User: Which surface does this binder cover on its target, a UDP-glucuronosyltransferase from Apocrita?

Target: MAIETLPREALLAFYASFAKIAPVKVLMKCSNTTKLPPGLPSNVMTLPWIQQIAVLRHKNTRVFITHGGLMGTQEAFYYGIPMIGIPVFADQIKNVRILVNKNMACMLNPDNINEETVDAALNALLKDPKYR

Starting binder: PFAFYIFENVRISDEAWQKVNRALQRFQERFGDDFEEDEELIDELFEEFFENFDSDDLEEVFERFARRLRRRRR

Modelled complex:
């Protein structure tokens, strides 16, 4: 599921939460920016293509947010990048739960994405030393 | 699938970050089709992008790649 197809309220929740963490920078994978609601925060950059290993191994990368596919979770764990997992399918739930048990992820329910739930997950992963 | 990547301790300003974002969008409009077929160039772009991540020179990365792509066209 591409980010630009998420409900408007969920996208706006991400916008609000990302704006609050400025000057922390955000890279957003998005293939069609014309479908995004207006108001993308100034600390967010969009790219239609991502070399994910290059991003995850970078020294400044601190949080990875995605569904929780097997390869992505294995890559995040290998490079030590904690994840916010938003699982949709049962295998994604399992993958994210393994990382939660290892203090390498927070899980967000895709049906409960709002400013408060995104803020809580981001602040935990950015500020709580247990995710280091 | 969607992805967000969060970076701490990046010294580039929000204003400069948006200049890079605009340069990237112009690069994608001109060269996106040519570029996405070349995995080696994509890897090289990301390496240079992240080597310059903390600097005002980041915008120049896309200009260098644009010049390479213009020279490769037939």
């Amino acid at each position: 599921m591409a980010i630009e197809t998420l409900p408007r309220e969920a996208l706006l929740a991400f916008y609000a939460s990302f704006a609050k963490i400025a000057p922390v920078k955000v890279l957003m994978k998005c293939s069609n920016t014309t479908k995004l609601p207006p108001g993308l925060p100034s600390n967010v950059m969009t790219l239609p293509w991502i070399q994910q290993i290059a991003v995850l191994r970078h020294k400044n990368t601190r949080v990875f947010i995605t569904h929780g596919g097997l390869m992505g979770t294995q890559e995040a764990f290998y490079y030590g990048i904690p994840m916010i997992g938003i699982p949709v399918f049962a295998d994604q739930i399992k993958n994210v739960r393994i990382l939660v048990n290892k203090n390498m992820a927070c899980m967000l329910n895709p049906d409960n994405i709002n400013e408060e739930t995104v803020d809580a997950a981001l602040n935990a992963l950015l500020k709580d030393p247990k995710y280091r | 699938p969607f992805a967000f990547y969060i970076f701490e301790n990046v010294r580039i300003s929000d204003e400069a970050w948006q200049k890079v974002n605009r340069a990237l969008q112009r690069f994608q409009e001109r060269f996106g089709d040519d570029f996405e077929e070349d995995e080696e160039l994509i890897d090289e772009l990301f390496e240079e992008f992240f080597e310059n991540f903390d600097s005002d020179d980041l915008e120049e990365v896309f200009e260098r790649f644009a010049r390479r792509l213009r020279r490769r066209r037939r």

Expert: It covers a largely hydrophobic groove between target strands, plus neighbouring loops and helices. The binder's first strand pairs with target K25 to K29 and R62 to I65, while its helices lie over target M45 to H58. All structures and binding effects here are computed, not measured. Mutations always refer to the binder, and each variant is compared with its parent, the best design so far.

User: N9 grazes target N60 and R62, and F49 packs on target M45. Would N9Y+F49N make binding worse or better?

Expert: Much worse, by prediction, with no reliable pose. Removing a hydrophobic partner of M45 may contribute, but the mutations aren't separated.

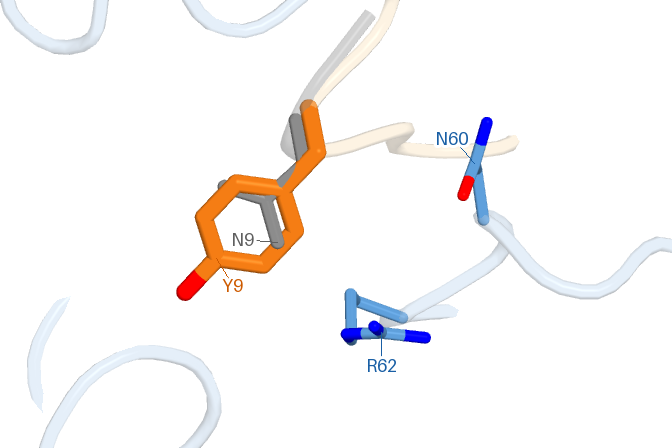
N9Y beside target N60 and R62, with the old side chain gray, the new one orange and target residues blue. Throughout, dashed lines are the polar contacts of just the one model drawn; the text follows the consensus of the predictions, so the two can differ.

User: F2 contacts target I3, I65 and I86, I6 lies against target F18, V26 and V63, and Q28 hydrogen-bonds to target W49. In which direction does F2V+I6S+Q28L push binding?

Expert: Sharply downward in the model. V2 reaches fewer partners, and L28 packs on target P48 without the hydrogen bond. S6 keeps the strand pairing but loses its packing, probably a costly trade in a greasy groove.

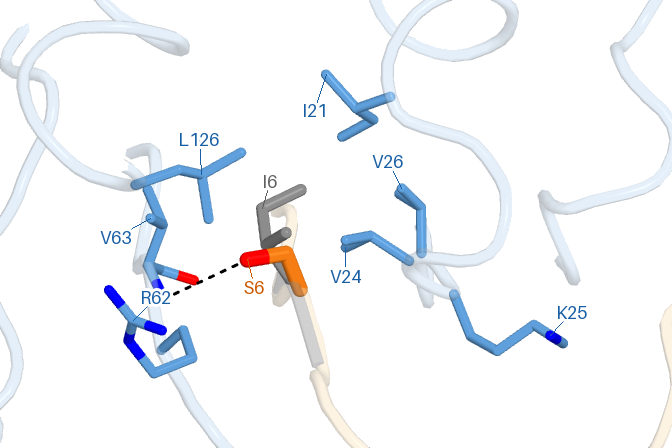
I6S near target V24, V26 and V63.

User: P1 skims target M1, I6 occupies the groove, and F53 rests on target H58. Is P1W+I6R+F53Q bad news for binding?

Expert: Yes, predicted binding suffers badly, and no dependable pose emerges. Arginine's charge seems ill suited to the groove, though the other mutations may share the blame.

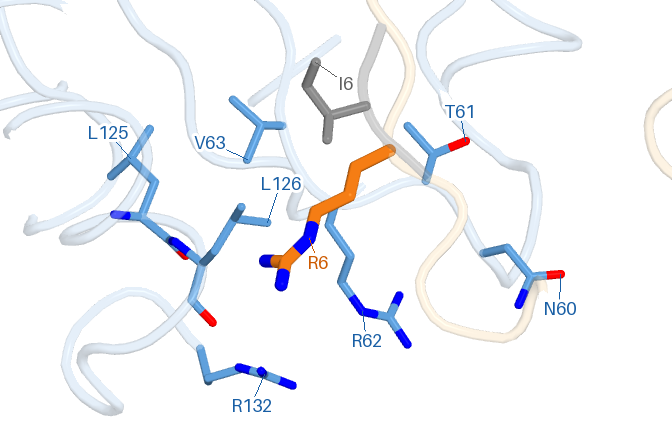
I6R, laid onto the parent's pose, near target R62, V63 and L126.

User: F4 contacts target F18 and M28, Y5 packs on target L27 and hydrogen-bonds to Q52, and F35 touches target W49. Should F4Y+Y5H+F35N bind worse than the parent?

Expert: Yes, it is expected to be far worse, and its placement is uncertain. Each mutation adds polarity at a hydrophobic contact, a plausible shared cause.

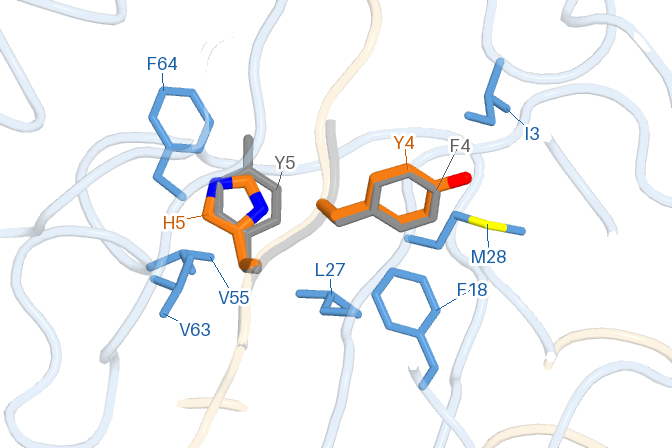
F4Y+Y5H among target F18, L27, M28 and F64.

User: P1 lightly touches target H67, and F2 pairs its backbone with target M1. Tell me whether P1K+F2Y gains or loses affinity.

Expert: It loses predicted affinity. K1 packs on H67 and takes over the M1 bond, while Y2 trades target I65 for L6. The shifted pairing may fit less well.

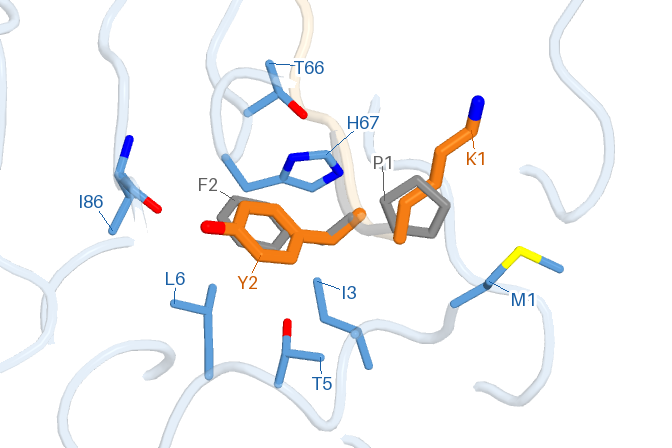
P1K+F2Y near target M1, I3 and H67.

User: F2 and F4 both contact target I3 and I65, and Q28 meets target P48 and W49. Hypothetically, would F2M+F4L+Q28L bind worse or better?

Expert: Much better, the model suggests, so this becomes the parent. M2 packs on target I3, L6, H67 and I86. L4 keeps target I3, F18, M28 and I65 but leaves F14 and V26, and L28 packs on both P48 and W49. Aliphatic side chains may settle in more easily, but none earns individual credit, and Q28L also appears in an earlier loser.

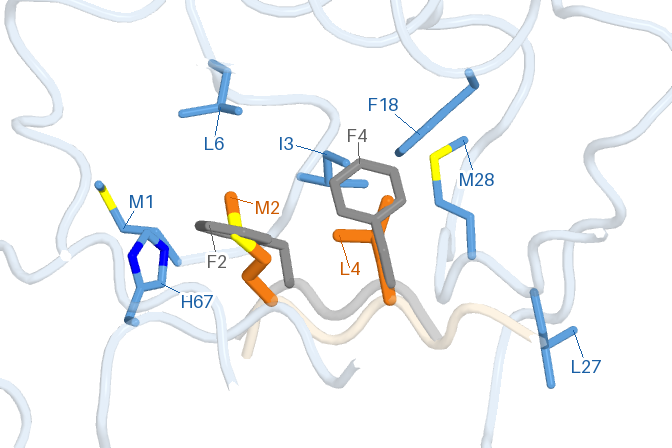
F2M+F4L among target I3, L6, F18 and M28.

User: P1 grazes target M1 and K29, while F35 and L45 pack on target W49. Which way does P1Q+F35R+L45I move binding?

Expert: Steeply downward, as computed. Q1 stays marginal and R35 still touches W49, but I45 and binder F46 lose it. Thinner hydrophobic cover for that ring is a likely reason.

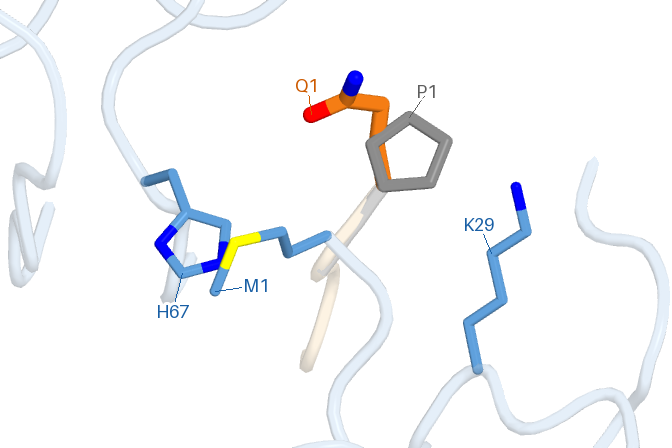
P1Q near target M1, K29 and H67.

User: A3 pairs with target K29, and W17 spans target K25 and N43 to M45. Real talk, is A3W+W17E bad news?

Expert: Yes, predicted binding collapses, leaving no trustworthy pose. Tryptophan may crowd the strand, and glutamate cannot supply W17's broad packing surface.

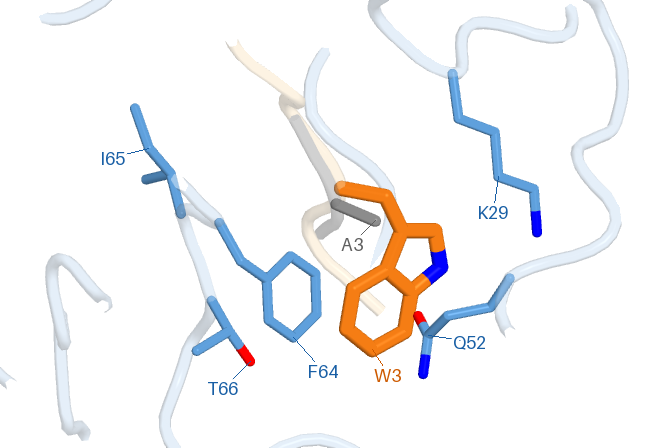
A3W near target K29, Q52 and F64.

User: L4 sits against target F18 and M28, N9 bonds to target N60, and Q25 to target T46. Should we expect L4F+N9G+Q25S to trail the parent?

Expert: Yes, by a wide predicted margin. F4 regains target F14 and V26, but G9 and S25 lose their hydrogen bonds. The extra packing apparently doesn't compensate, or the ring itself fits poorly.

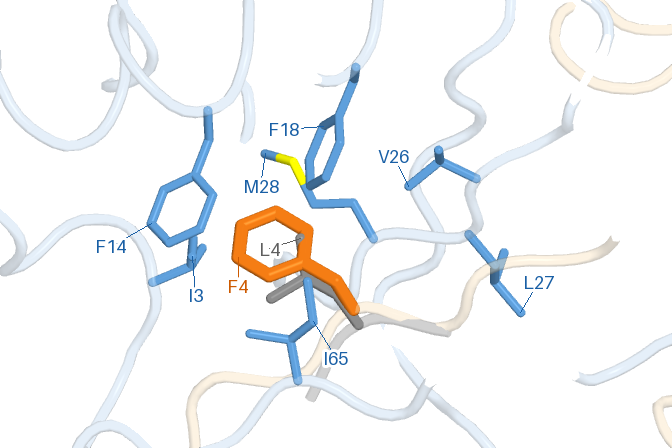
L4F among target F14, F18, V26 and M28.

User: S13 only brushes target K25, and R30 has no lasting target contact. Does S13D+R30E gain or lose affinity?

Expert: It gains predicted affinity and becomes the parent, keeping M2, L4 and L28. Neither new residue adds a direct contact, although binder I6 and E8 now pack on target V24. Negative charge near K25 might help, but the contacts don't establish a cause.

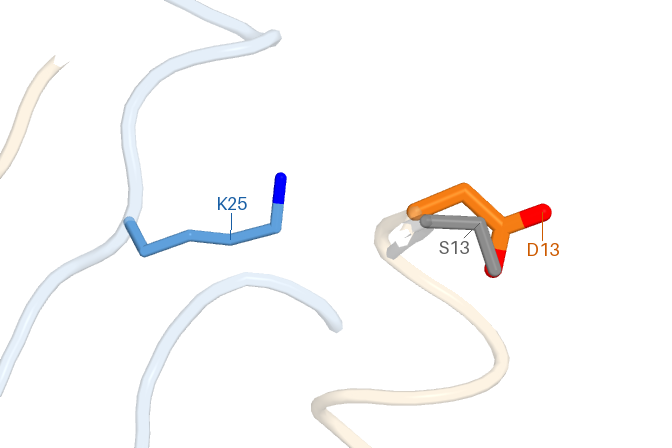
S13D beside target K25.

User: N21 packs on target M45 and bonds to the backbone of target T46, while F46 covers target L47, W49 to Q51 and V55. Would N21S+F46W make binding worse or better?

Expert: Far worse, by prediction. W46 keeps the same partners, but S21 loses its bond, and binder Q25 loses one to T46 too. Serine may be too short, or tryptophan too bulky.

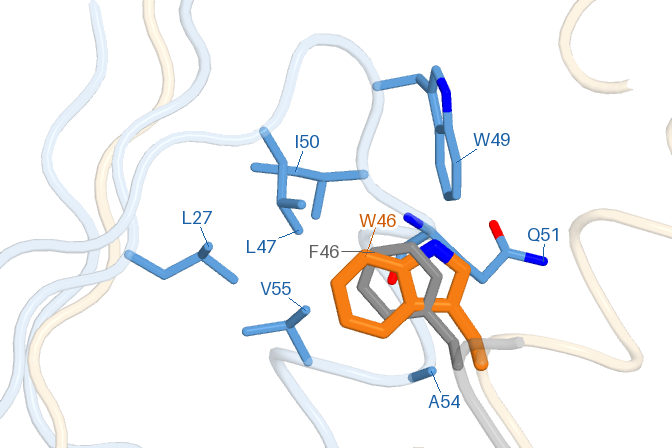
F46W among target L47, W49, I50 and V55.

User: N21 holds that T46 bond, E36 has no steady partner, and I42 touches target W49. Where does N21S+E36F+I42M push binding?

Expert: Downward in the model. F36 adds packing on target P48 and W49, and M42 keeps W49. S21 again lacks the T46 bond, which may outweigh the added contact.

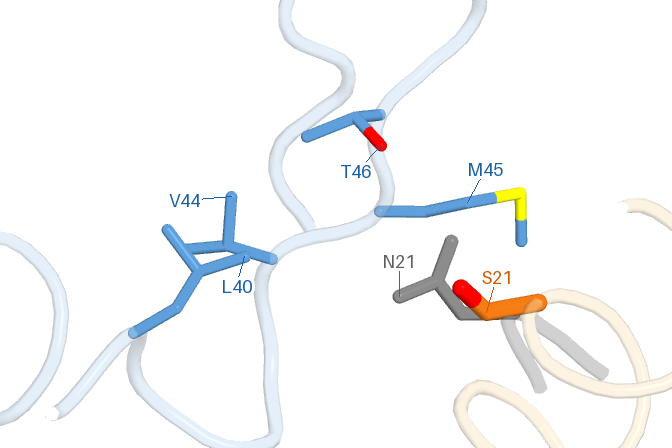
N21S near target V44, M45 and T46.

User: N9 bonds to target N60, N21 to target T46, and F46 packs around target I50. Is N9G+N21S+F46W bad news?

Expert: Yes, computed binding suffers heavily. Both bonds disappear, and W46 loses target W49 and V55. Every N21S variant so far falls behind, suggesting asparagine's reach matters, though it never changes alone.

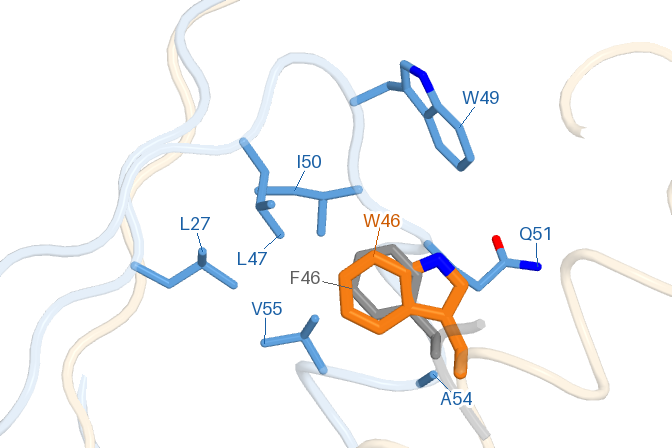
F46W near target L47, I50 and Q51.

User: P1 barely meets target M1 and K29, and G32 skims target W49. Should P1S+G32E bind worse than the parent?

Expert: No, it is predicted to bind about the same, so the parent stays. S1 remains peripheral and E32 rests on target P48. These edge positions seem to tolerate such swaps.

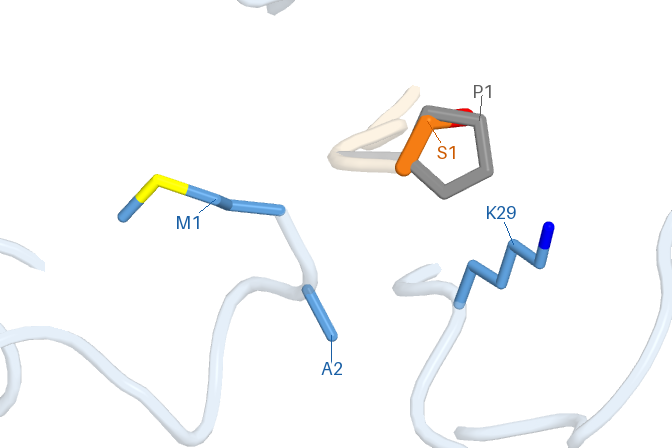
P1S near target M1, A2 and K29.

User: Neither E29 nor E36 steadily touches the target. Tell me whether E29N+E36F gains or loses affinity.

Expert: It loses a great deal of predicted affinity. N29 makes no steady contact, F36 again packs on target P48 and W49, and binder F46 loses target V55. The contacts hardly explain so large a drop; lost negative charge is one possibility.

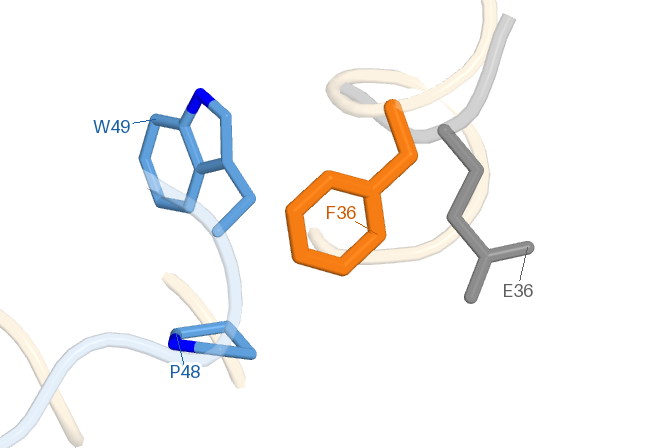
E36F beside target P48 and W49.

User: N9 bonds to target N60, and F35 and I42 flank target W49. Would N9D+F35Y+I42V bind worse or better?

Expert: Much worse, as modelled. Yet D9 adds a salt bridge to target R62, Y35 keeps W49, and V42 adds target Q51. Binder N21 loses its T46 bond, which may contribute, but the cause is unclear.

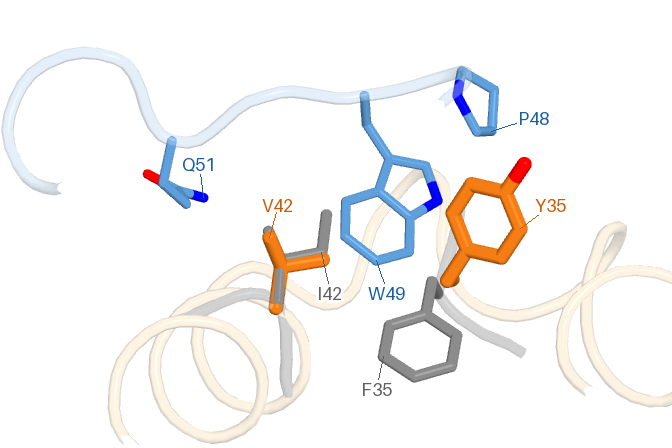
F35Y+I42V near target P48, W49 and Q51.

User: Y5 nestles among target L27, I50, V55 and F64, and F49 lies on target M45. In which direction does Y5W+F49Q push binding?

Expert: Far downward, by prediction, without a credible pose. Tryptophan may overfill the pocket and cannot copy tyrosine's hydroxyl bond to target Q52, while glutamine offers M45 a more polar partner.

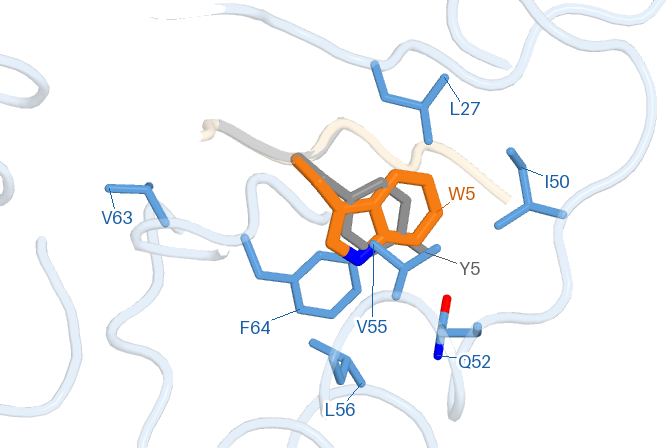
Y5W among target L27, I50, Q52 and F64.

User: M2 contacts target I3, L6 and H67, I6 contacts target F18, V26 and V63, and I12's backbone bonds to target K25. Is M2L+I6L+I12Q bad news?

Expert: No, the prediction is neutral, and the parent stays. L2 keeps I3 and H67, L6 of the binder keeps V26 and V63, and Q12 preserves the backbone bond. Similar hydrophobic side chains appear interchangeable at positions 2 and 6.

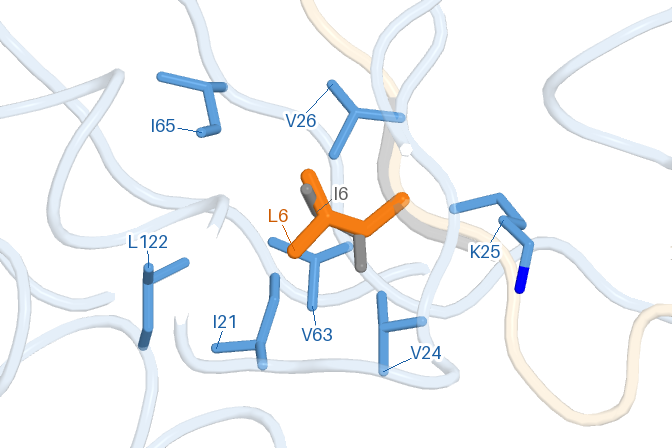
I6L among target V24, V26, V63 and I65.

User: Which design comes out best, and what does this target want?

Expert: The best carries F2M+F4L+S13D+Q28L+R30E, with a confidently modelled interface and much stronger predicted binding than the start.

Final binder: PMALYIFENVRIDDEAWQKVNRALQRFLEEFGDDFEEDEELIDELFEEFFENFDSDDLEEVFERFARRLRRRRR

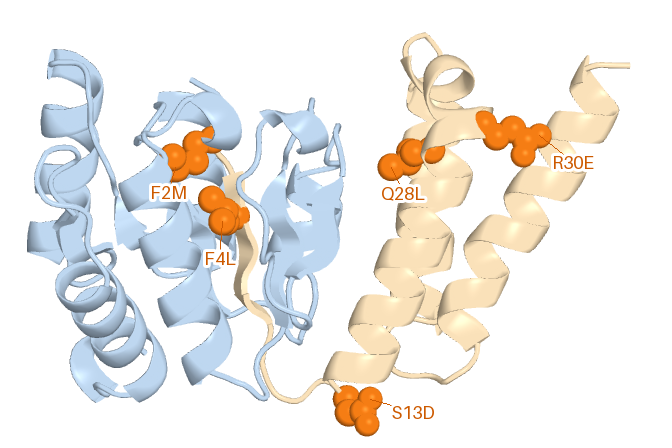
The final complex, with the target pale blue, the binder pale orange and side chains that differ from the start as orange spheres.

The predictions favor a paired strand that fills the groove with hydrophobic side chains. On the binder, that means methionine or leucine at 2, small alanine at 3, leucine at 4, tyrosine at 5, and isoleucine or leucine at 6. Binder F7 and E8 stay throughout, with E8 forming a salt bridge to target R62.

Along the helices, they favor binder W17 and F49 over target M45, N21 and Q25 hydrogen-bonding to target T46, and L28, F35, I42, L45 and F46 around target W49. Acidic D13 and E30 are favored as a pair.

They argue against polar or charged replacements in the groove, tryptophan at 3, 5 or 46, shortening the side chains that reach T46, and phenylalanine at 36 despite its added contacts. Because the mutations come in groups, each single-position preference remains an inference.